# Shaping a minibinder for a glutathione transferase

The target is a glutathione transferase from the plant order Fagales. Its binding site is mostly helical, with adjoining loops, and mixes aliphatic and aromatic side chains with a few polar and basic ones.

Target sequence: MWIWSQKEGYCLPAIFKACWGEEKEHEKALEEATELLQFLENELKEKRYFGGETVGLLDIAANIIGYWLGVFEEASGTELLTREKFPKLCNWANEFVSVSAIKENLPPREKLIAYLRNRFGVGTASKYTRHL

The 93-residue binder meets this site mainly through helices 2 and 3.

Starting binder: SEEEKQRAALERVKKRIKEALELIEELAEIAAQEEDEEKREVKEGLTEPAGKSFKDELEMILQVAEDGEGELAEQMISSLMTLIEVHKEELLQ

Folding the sequences together gives this model.
Amino acid sequence: MWIWSQKEGYCLPAIFKACWGEEKEHEKALEEATELLQFLENELKEKRYFGGETVGLLDIAANIIGYWLGVFEEASGTELLTREKFPKLCNWANEFVSVSAIKENLPPREKLIAYLRNRFGVGTASKYTRHL
Amino acid sequence: SEEEKQRAALERVKKRIKEALELIEELAEIAAQEEDEEKREVKEGLTEPAGKSFKDELEMILQVAEDGEGELAEQMISSLMTLIEVHKEELLQ
Repeated sequence: MWIWSQKEGYCLPAIFKACWGEEKEHEKALEEATELLQFLENELKEKRYFGGETVGLLDIAANIIGYWLGVFEEASGTELLTREKFPKLCNWANEFVSVSAIKENLPPREKLIAYLRNRFGVGTASKYTRHL
Repeated sequence: SEEEKQRAALERVKKRIKEALELIEELAEIAAQEEDEEKREVKEGLTEPAGKSFKDELEMILQVAEDGEGELAEQMISSLMTLIEVHKEELLQ
């Protein structure tokens, strides 16, 4: 639990806490994750990729959003990147993972989901008020 | 033994993580060595946020390996390093 929740990063701490954080941290992290996603939505502007017409270094750096966020959401049952709130970023994520060079180098999604569920359990949004 | 395999995989992942951290430092050095101030600002505007994001990914990869999923972690680190190497050329322009 320690290393993802405690390390300084671009987006990962907020996303992890939004998915698996304790109640108060979860609520704060949802706000932080939303602000980060809105920033990226605005930075994309009218571009196909952050690198312009083709994938660049910033798109690779945004792999946390383009690929990992969807894995985290599915594993935890959390909704963050929705078309209603972030239409451009959602379109970008679909395009990004479809680029041949990216697709050929993505880790296996189902193994990642299984690992996360086994390691971290039910996401915060899915769990409430249970007795031992 | 399965325990020996997982420990060996963890050590391979740790070595690859060191190599990835060196690659991230190399990106920052390439950007910082640009003599044209405007070009340098553009390049550092790429490498600074990218480096932070890559380090986050590396810590996730390490955790996967420490949890006994060494083969998965090796796939994750190989994927990341390949993508970084391919796009390092953007900074050399």

All structures and outcomes here are computed, and none comes from an experiment. Each variant is compared with the parent, the best design so far. Residues belong to the binder unless marked as the target's.

## Gln63 to Leu, Leu83 to Val, Leu91 to Phe

What do these nonpolar replacements across both helices do?

Prediction: The rank holds, and the parent stays. Val83 trades target Ile60, Ile102 and Asn105 for Asn63, Phe91 settles against target Leu57, and Leu63 remains peripheral. The pose shifts, and gains may offset losses.

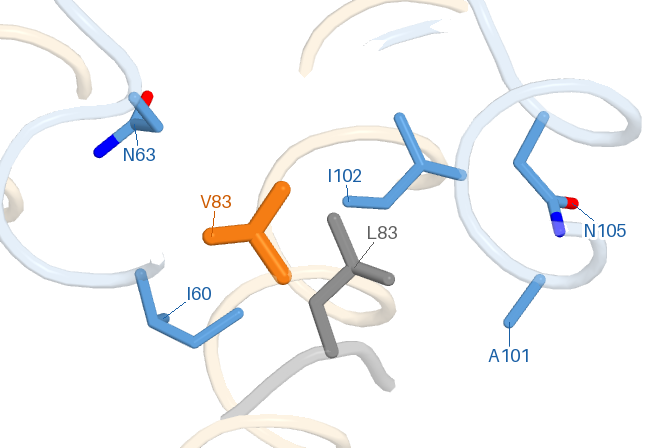
Leu83 to Val appears with the old side chain gray, the new orange, and target residues including Ile60, Asn63 and Ile102 blue. Dashes in these pictures mark polar contacts in a single prediction; only those that persist from model to model count as bonds in the text.

## Glu59 to Gln, Gln63 to Glu, Val64 to Leu

How do these edits late in helix 2 fare?

Prediction: Predicted affinity is about unchanged. Leu64 rests on target Tyr115 as valine did, and the charge changes fall at positions with little or no target contact.

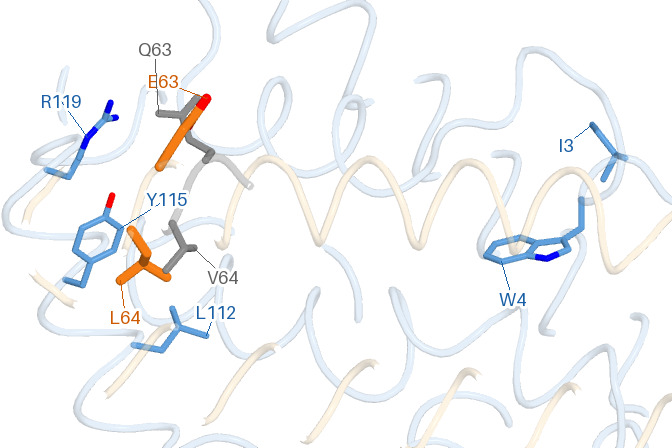
Val64 to Leu and Gln63 to Glu are shown with target Tyr115 and Arg119.

## Asp56 to Asn, Glu57 to Gln, Leu91 to Phe

What if two helix 2 acids become amides while helix 3 gains a ring?

Prediction: The variant ranks alongside the parent. Asn56 loses a hydrogen bond to the target Tyr10 backbone, and Gln57 keeps the bond to target Asn63 but not Trp68. Phe91 adds packing against target Leu57. Neither charge appears essential.

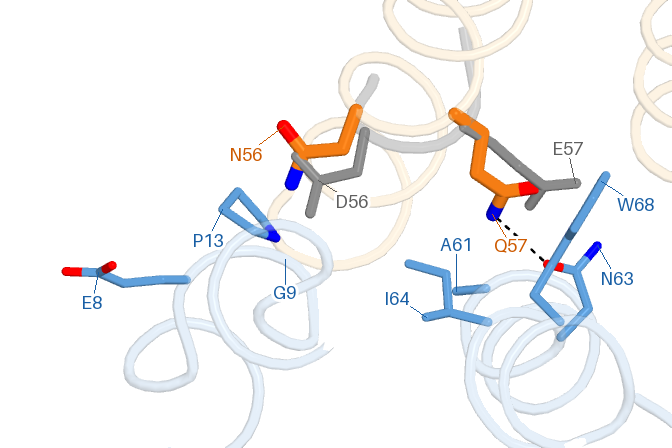
Asp56 to Asn and Glu57 to Gln are shown with target Gly9, Asn63 and Trp68.

## Phe54 to Tyr, Glu57 to Thr, Leu72 to Glu

How does the interface take two hydroxyls and a relocated acid?

Prediction: Predicted affinity decreases. Leu72 lay against target Pro108, Lys111 and Leu112, whereas glutamate only grazes Lys111. Tyr54 loses phenylalanine's packing, Thr57 loses hydrogen bonds to target Asn63 and Trp68, and the binder shifts. Any of these could contribute.

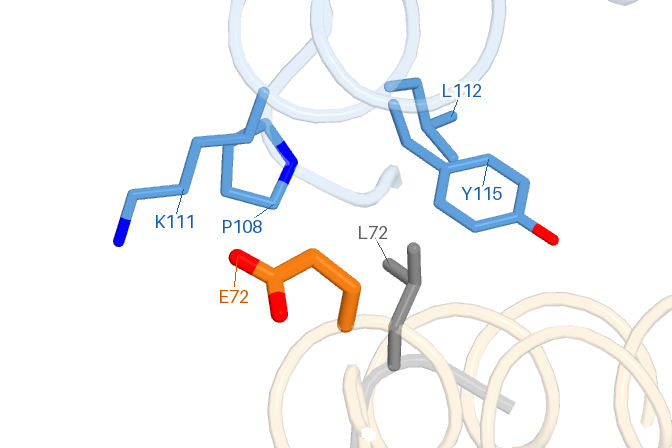
Leu72 to Glu is shown with target Pro108, Lys111 and Leu112.

## Ala50 to Met

What does a longer side chain do here in helix 2?

Prediction: It ranks higher and enters the parent. Alanine touched target Leu57, while methionine reaches target Ile60 and Ala61. Its flexible chain plausibly covers this nonpolar patch better, although Ser53 loses its hydrogen bond to the target backbone.

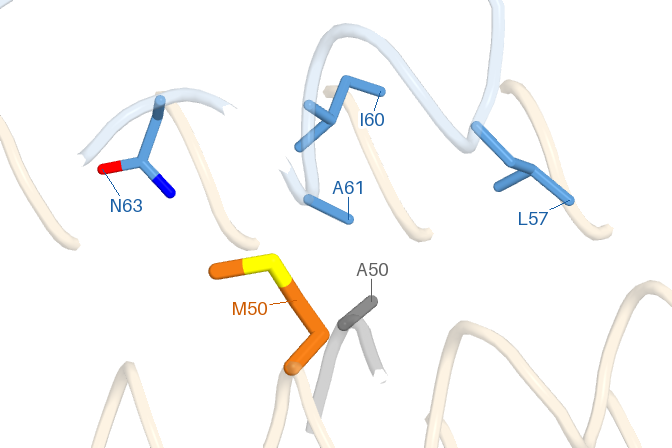
Ala50 to Met is shown with target Leu57, Ile60 and Ala61.

## Lys52 to His, Asp56 to Tyr, Glu57 to Leu

Does replacing three charged residues in helix 2 matter?

Prediction: The set is computed to be neutral. His52 leaves target Tyr10, and Tyr56 exchanges it for target Leu12. Leu57 cannot hydrogen-bond to target Trp68 but still lies against it, so nonpolar contact may compensate.

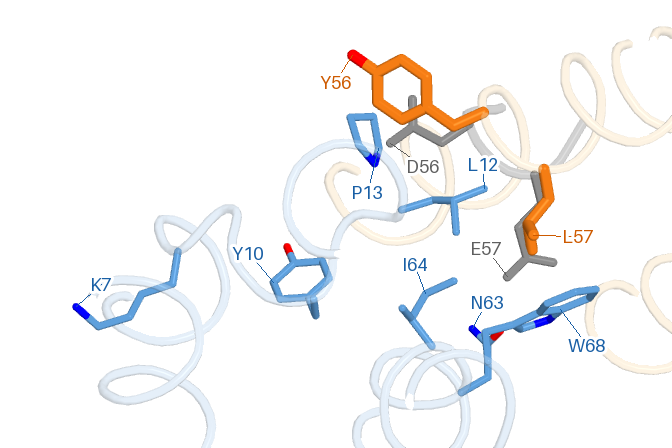
Glu57 to Leu and Asp56 to Tyr are shown with target Leu12, Pro13 and Trp68.

## Leu46 to His, Lys52 to Met, Gln63 to Arg

What follows from these edits spread along helix 2?

Prediction: They are predicted to diminish binding. The more polar His46 largely loses leucine's contact with target Leu57 and Leu58, and Arg63 stays marginal. In a shifted pose, Met52 leaves target Tyr10 for a patch including Cys11, Leu40 and Ile65. That new packing apparently does not repay the disruption.

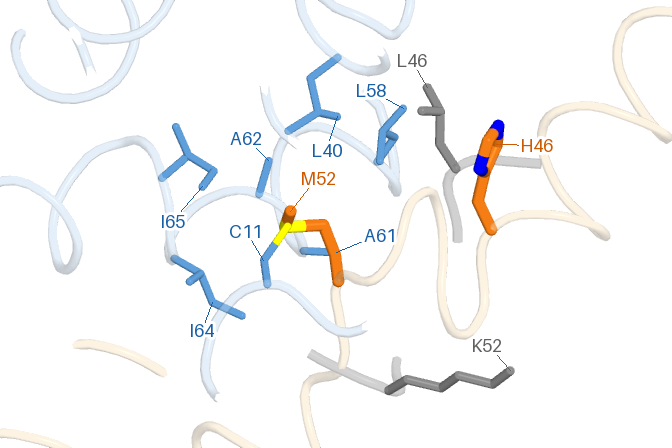
Lys52 to Met and Leu46 to His are shown with target Cys11, Leu40 and Leu58, the old binder overlaid on the new pose.

## Ser79 to Tyr

How does an aromatic ring fare midway along helix 3?

Prediction: Predicted affinity increases, and Tyr79 joins Met50 in the parent. Serine hydrogen-bonded to the target Asn105 backbone and touched target Pro107. Tyrosine gives up the bond but spreads across target Tyr67, Asn105, Leu106 and Pro107, suggesting that broad coverage is worth more here.

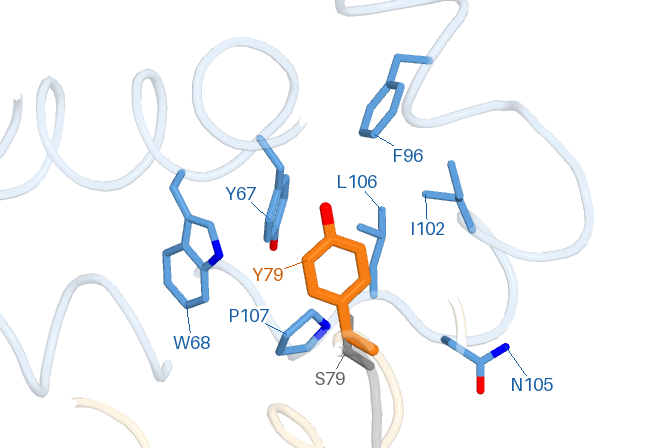
Ser79 to Tyr is shown with target Tyr67, Asn105, Leu106 and Pro107.

## Glu90 to Leu

What if an acid near the end of helix 3 turns nonpolar?

Prediction: The rank barely moves, so Glu90 stays. Leucine keeps the contacts with target Gly56 and Leu57 and adds target Val55, seemingly too little to matter alone.

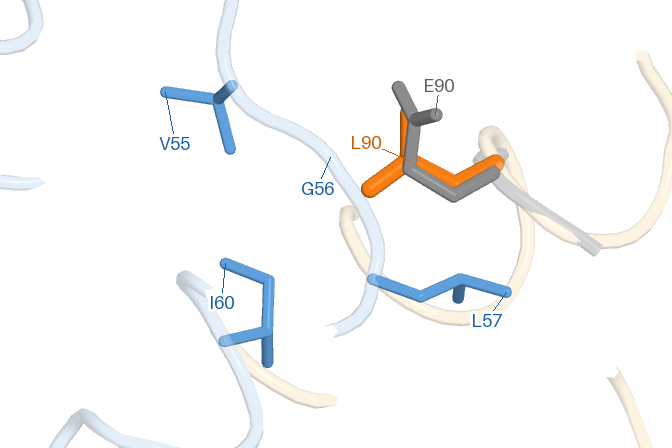
Glu90 to Leu is shown with target Val55, Gly56 and Leu57.

## Val64 to Trp

What does a much larger residue do late in helix 2?

Prediction: It is computed to be unfavorable. Valine touched only target Tyr115; tryptophan hydrogen-bonds to it and also reaches target Trp68 and Leu112. However, Met60 loses packing with target Phe72, and Asp67 with target Tyr115, so the ring may crowd its neighbors.

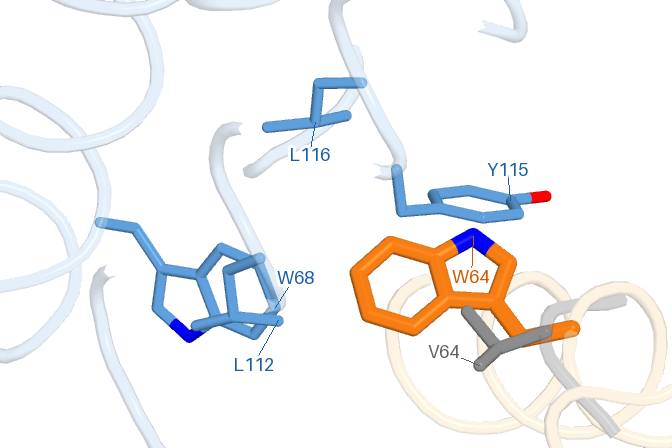
Val64 to Trp is shown with target Trp68, Leu112 and Tyr115.

## Pro49 to Leu

What comes of replacing the proline in helix 2?

Prediction: Predicted affinity stays level, and the parent keeps Pro49. Proline only skimmed the target, whereas leucine meets target Trp4, Tyr10 and Ala61. Neighboring Met50 loses target Ile60, perhaps canceling the gain.

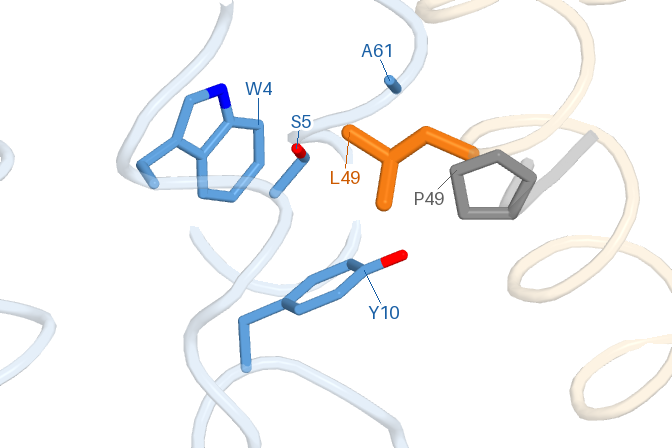
Pro49 to Leu is shown with target Trp4, Tyr10 and Ala61.

## Leu72 to Phe

How does a ring compare with leucine early in helix 3?

Prediction: It ranks lower. Phenylalanine keeps leucine's partners and adds target Pro107, while Met76 loses target Leu112. These contacts do not clearly explain the drop.

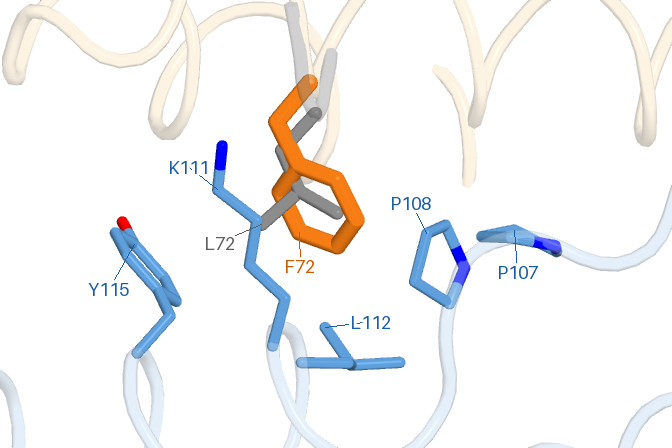
Leu72 to Phe is shown with target Pro107, Pro108, Lys111 and Leu112.

## Met50 to Tyr, Phe54 to Val, Asp67 to Leu

What happens when helix 2 redistributes bulk and drops an acid?

Prediction: Little changes in predicted binding. Tyr50 keeps target Ile60 but not Ala61, and Val54 loses an already faint contact. Leu67 packs against target Tyr115 and Arg119 without aspartate's hydrogen bond and salt bridge. A new bond from Gln63 to target Arg119 may compensate.

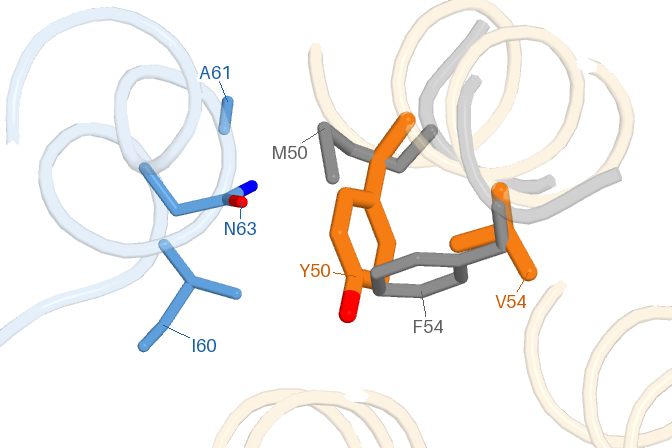
Met50 to Tyr and Phe54 to Val are shown with target Ile60, Ala61 and Asn63.

## Asp56 to Met

Does a flexible nonpolar chain here in helix 2 make a difference?

Prediction: The edit is computed to be neutral. Methionine retains aspartate's contact with target Pro13 and adds target Cys11. This position seems to tolerate varied chemistry.

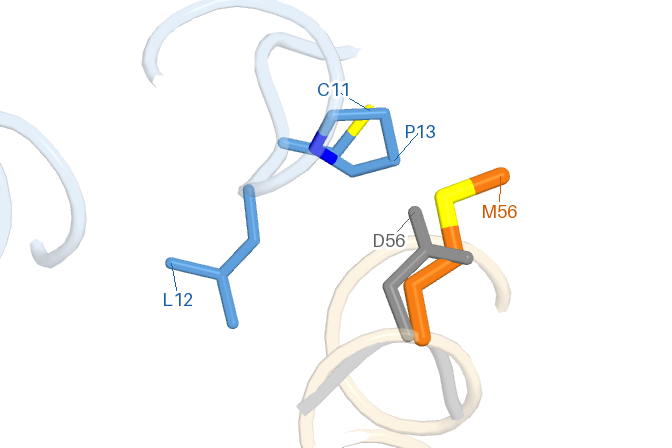
Asp56 to Met is shown with target Cys11, Leu12 and Pro13.

## Leu46 to Ala, Pro49 to Ile, Tyr79 to Asn

What if two interface residues shrink as the proline is replaced?

Prediction: The variant roughly ties with the parent, which stays. Ala46 loses target Leu58, and Asn79 loses target Tyr67 and Leu106. Ile49 gains packing with target Trp4, Tyr10 and Ala61, and Glu57 bonds to target Asn63, possibly balancing those losses.

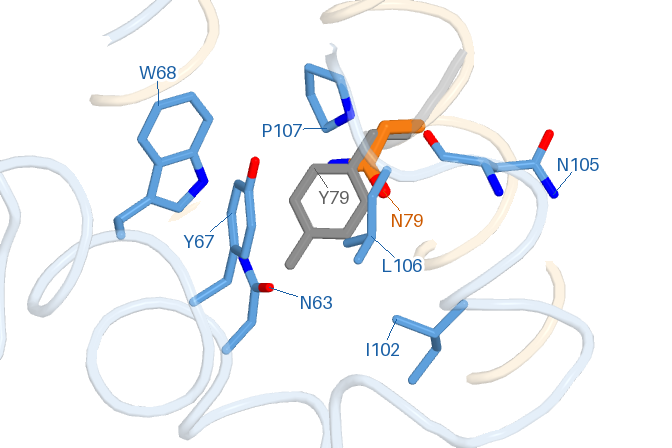
Tyr79 to Asn is shown with target Tyr67, Asn105, Leu106 and Pro107.

## Pro49 to Leu, Met50 to Ala, Glu90 to Leu

How do two previously tried leucines fare with alanine restored at position 50?

Prediction: Together they are predicted to boost binding, and all three edits enter the parent. Leu49 engages target Trp4, Tyr10 and Ala61, and Leu90 adds target Val55. Ala50 keeps target Ala61 and leaves target Ile60 to Phe54, while Ser53 hydrogen-bonds to target Asn63. Neither leucine helped alone. A smaller neighbor may let Leu49 settle, but no single edit can take the credit.

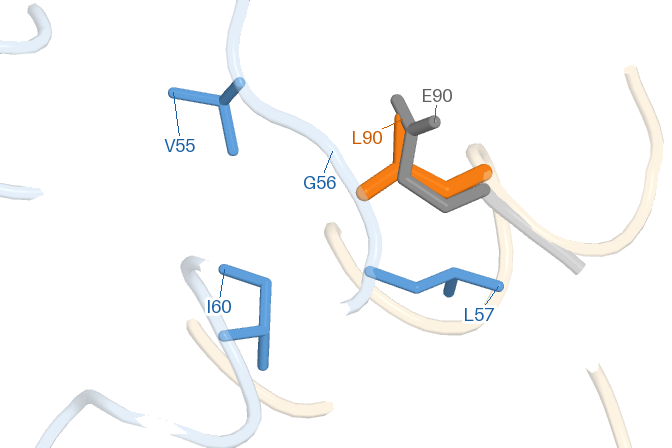
Glu90 to Leu is shown with target Val55, Gly56, Leu57 and Ile60.

## Leu72 to Tyr

What does a hydroxyl-bearing ring do at this helix 3 position?

Prediction: The rank is about the same, and Leu72 stays. Like phenylalanine, tyrosine adds target Pro107 while Met76 loses target Leu112. It also hydrogen-bonds to the target Pro108 backbone, which might offset a cost of the ring, though the parents differ.

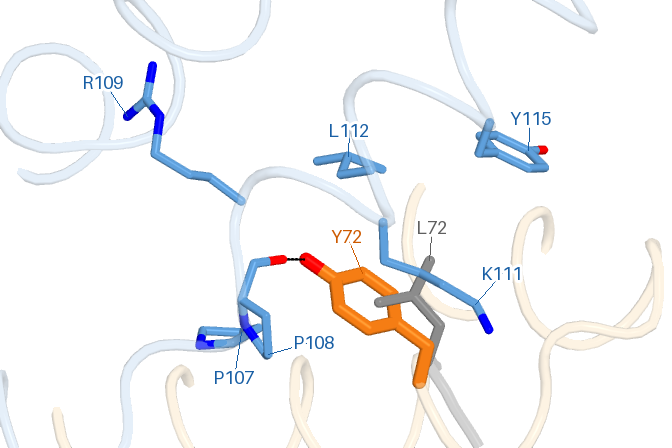
Leu72 to Tyr is shown with target Pro107, Pro108, Lys111 and Leu112.

## Phe54 to Met, Glu57 to Lys, Leu90 to Ala

What results from a charge reversal combined with two slimmer side chains?

Prediction: Predicted affinity decreases. Met54 only brushes target Ile60, where phenylalanine packed, and Ala90 loses target Val55. Lys57 hydrogen-bonds to target Asn63 instead of Trp68, while Ser53 loses its own bond to that asparagine. Thinner packing and rearranged bonds could both contribute.

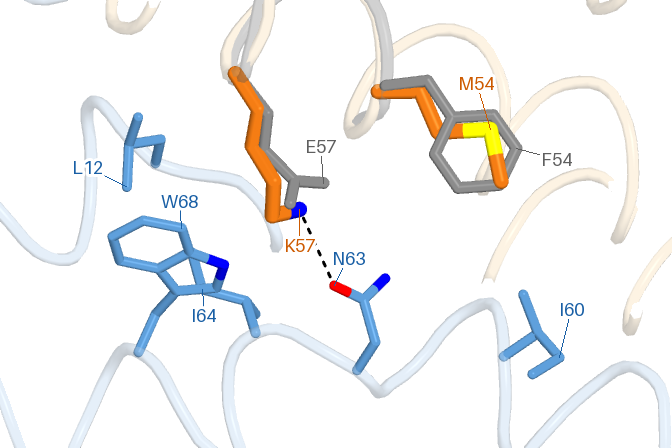
Glu57 to Lys and Phe54 to Met are shown with target Ile60, Asn63 and Trp68.

## Leu46 to Phe

How does an aromatic residue compare with this helix 2 leucine?

Prediction: The two rank alike, and the parent is kept. Both contact target Met1, Leu57 and Leu58, so either nonpolar shape appears to serve.

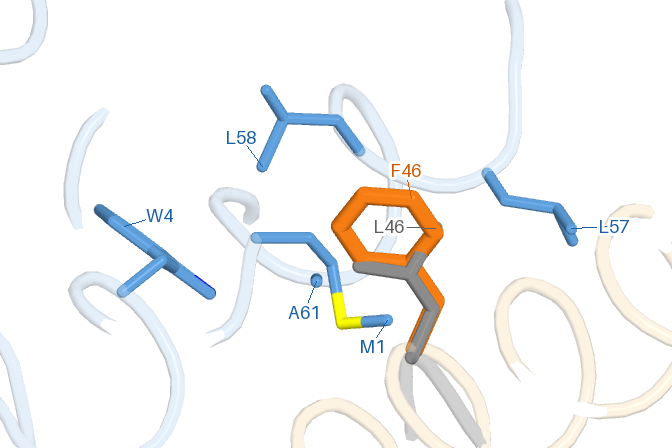
Leu46 to Phe is shown with target Met1, Leu57 and Leu58.

## The final design

The best design carries Pro49 to Leu, Ser79 to Tyr and Glu90 to Leu, with position 50 back at alanine. It ranks far higher than the start, and its interface is predicted with confidence.

Final binder: SEEEKQRAALERVKKRIKEALELIEELAEIAAQEEDEEKREVKEGLTELAGKSFKDELEMILQVAEDGEGELAEQMISYLMTLIEVHKELLLQ

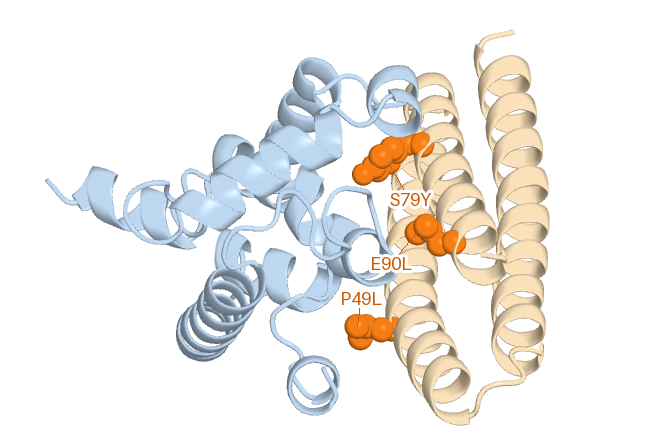
The final complex shows the target in pale blue, the binder in pale orange, and side chains that differ from the start as orange spheres.

## What this target wants from a binder

The predictions favor broad nonpolar coverage from both helices. On helix 3, they favor tyrosine at 79, spanning target Tyr67 and Asn105 through Pro107, with Leu72 and Met76 against target Leu112. They also favor the combination of Leu49 against target Trp4 and Tyr10, a small Ala50, and Leu90 against target Val55 through Leu57. Methionine at 50 is favorable in a parent that still has Pro49, so size there seems to depend on context.

Nonpolar Leu46, Phe54, Met60 and Leu83 extend the modelled packing. Ser53, Glu57 and Asp67 supply polar bonds to target Asn63, Trp68, Tyr115 and Arg119, although variants lacking the acid at 56, 57 or 67 can hold their rank.

The predictions disfavor tryptophan at 64 and phenylalanine at 72, even though each touches more of the target. Histidine at 46, threonine or lysine at 57 and glutamate at 72 also warrant caution, but each ranks lower only in company with other edits and is never tested alone.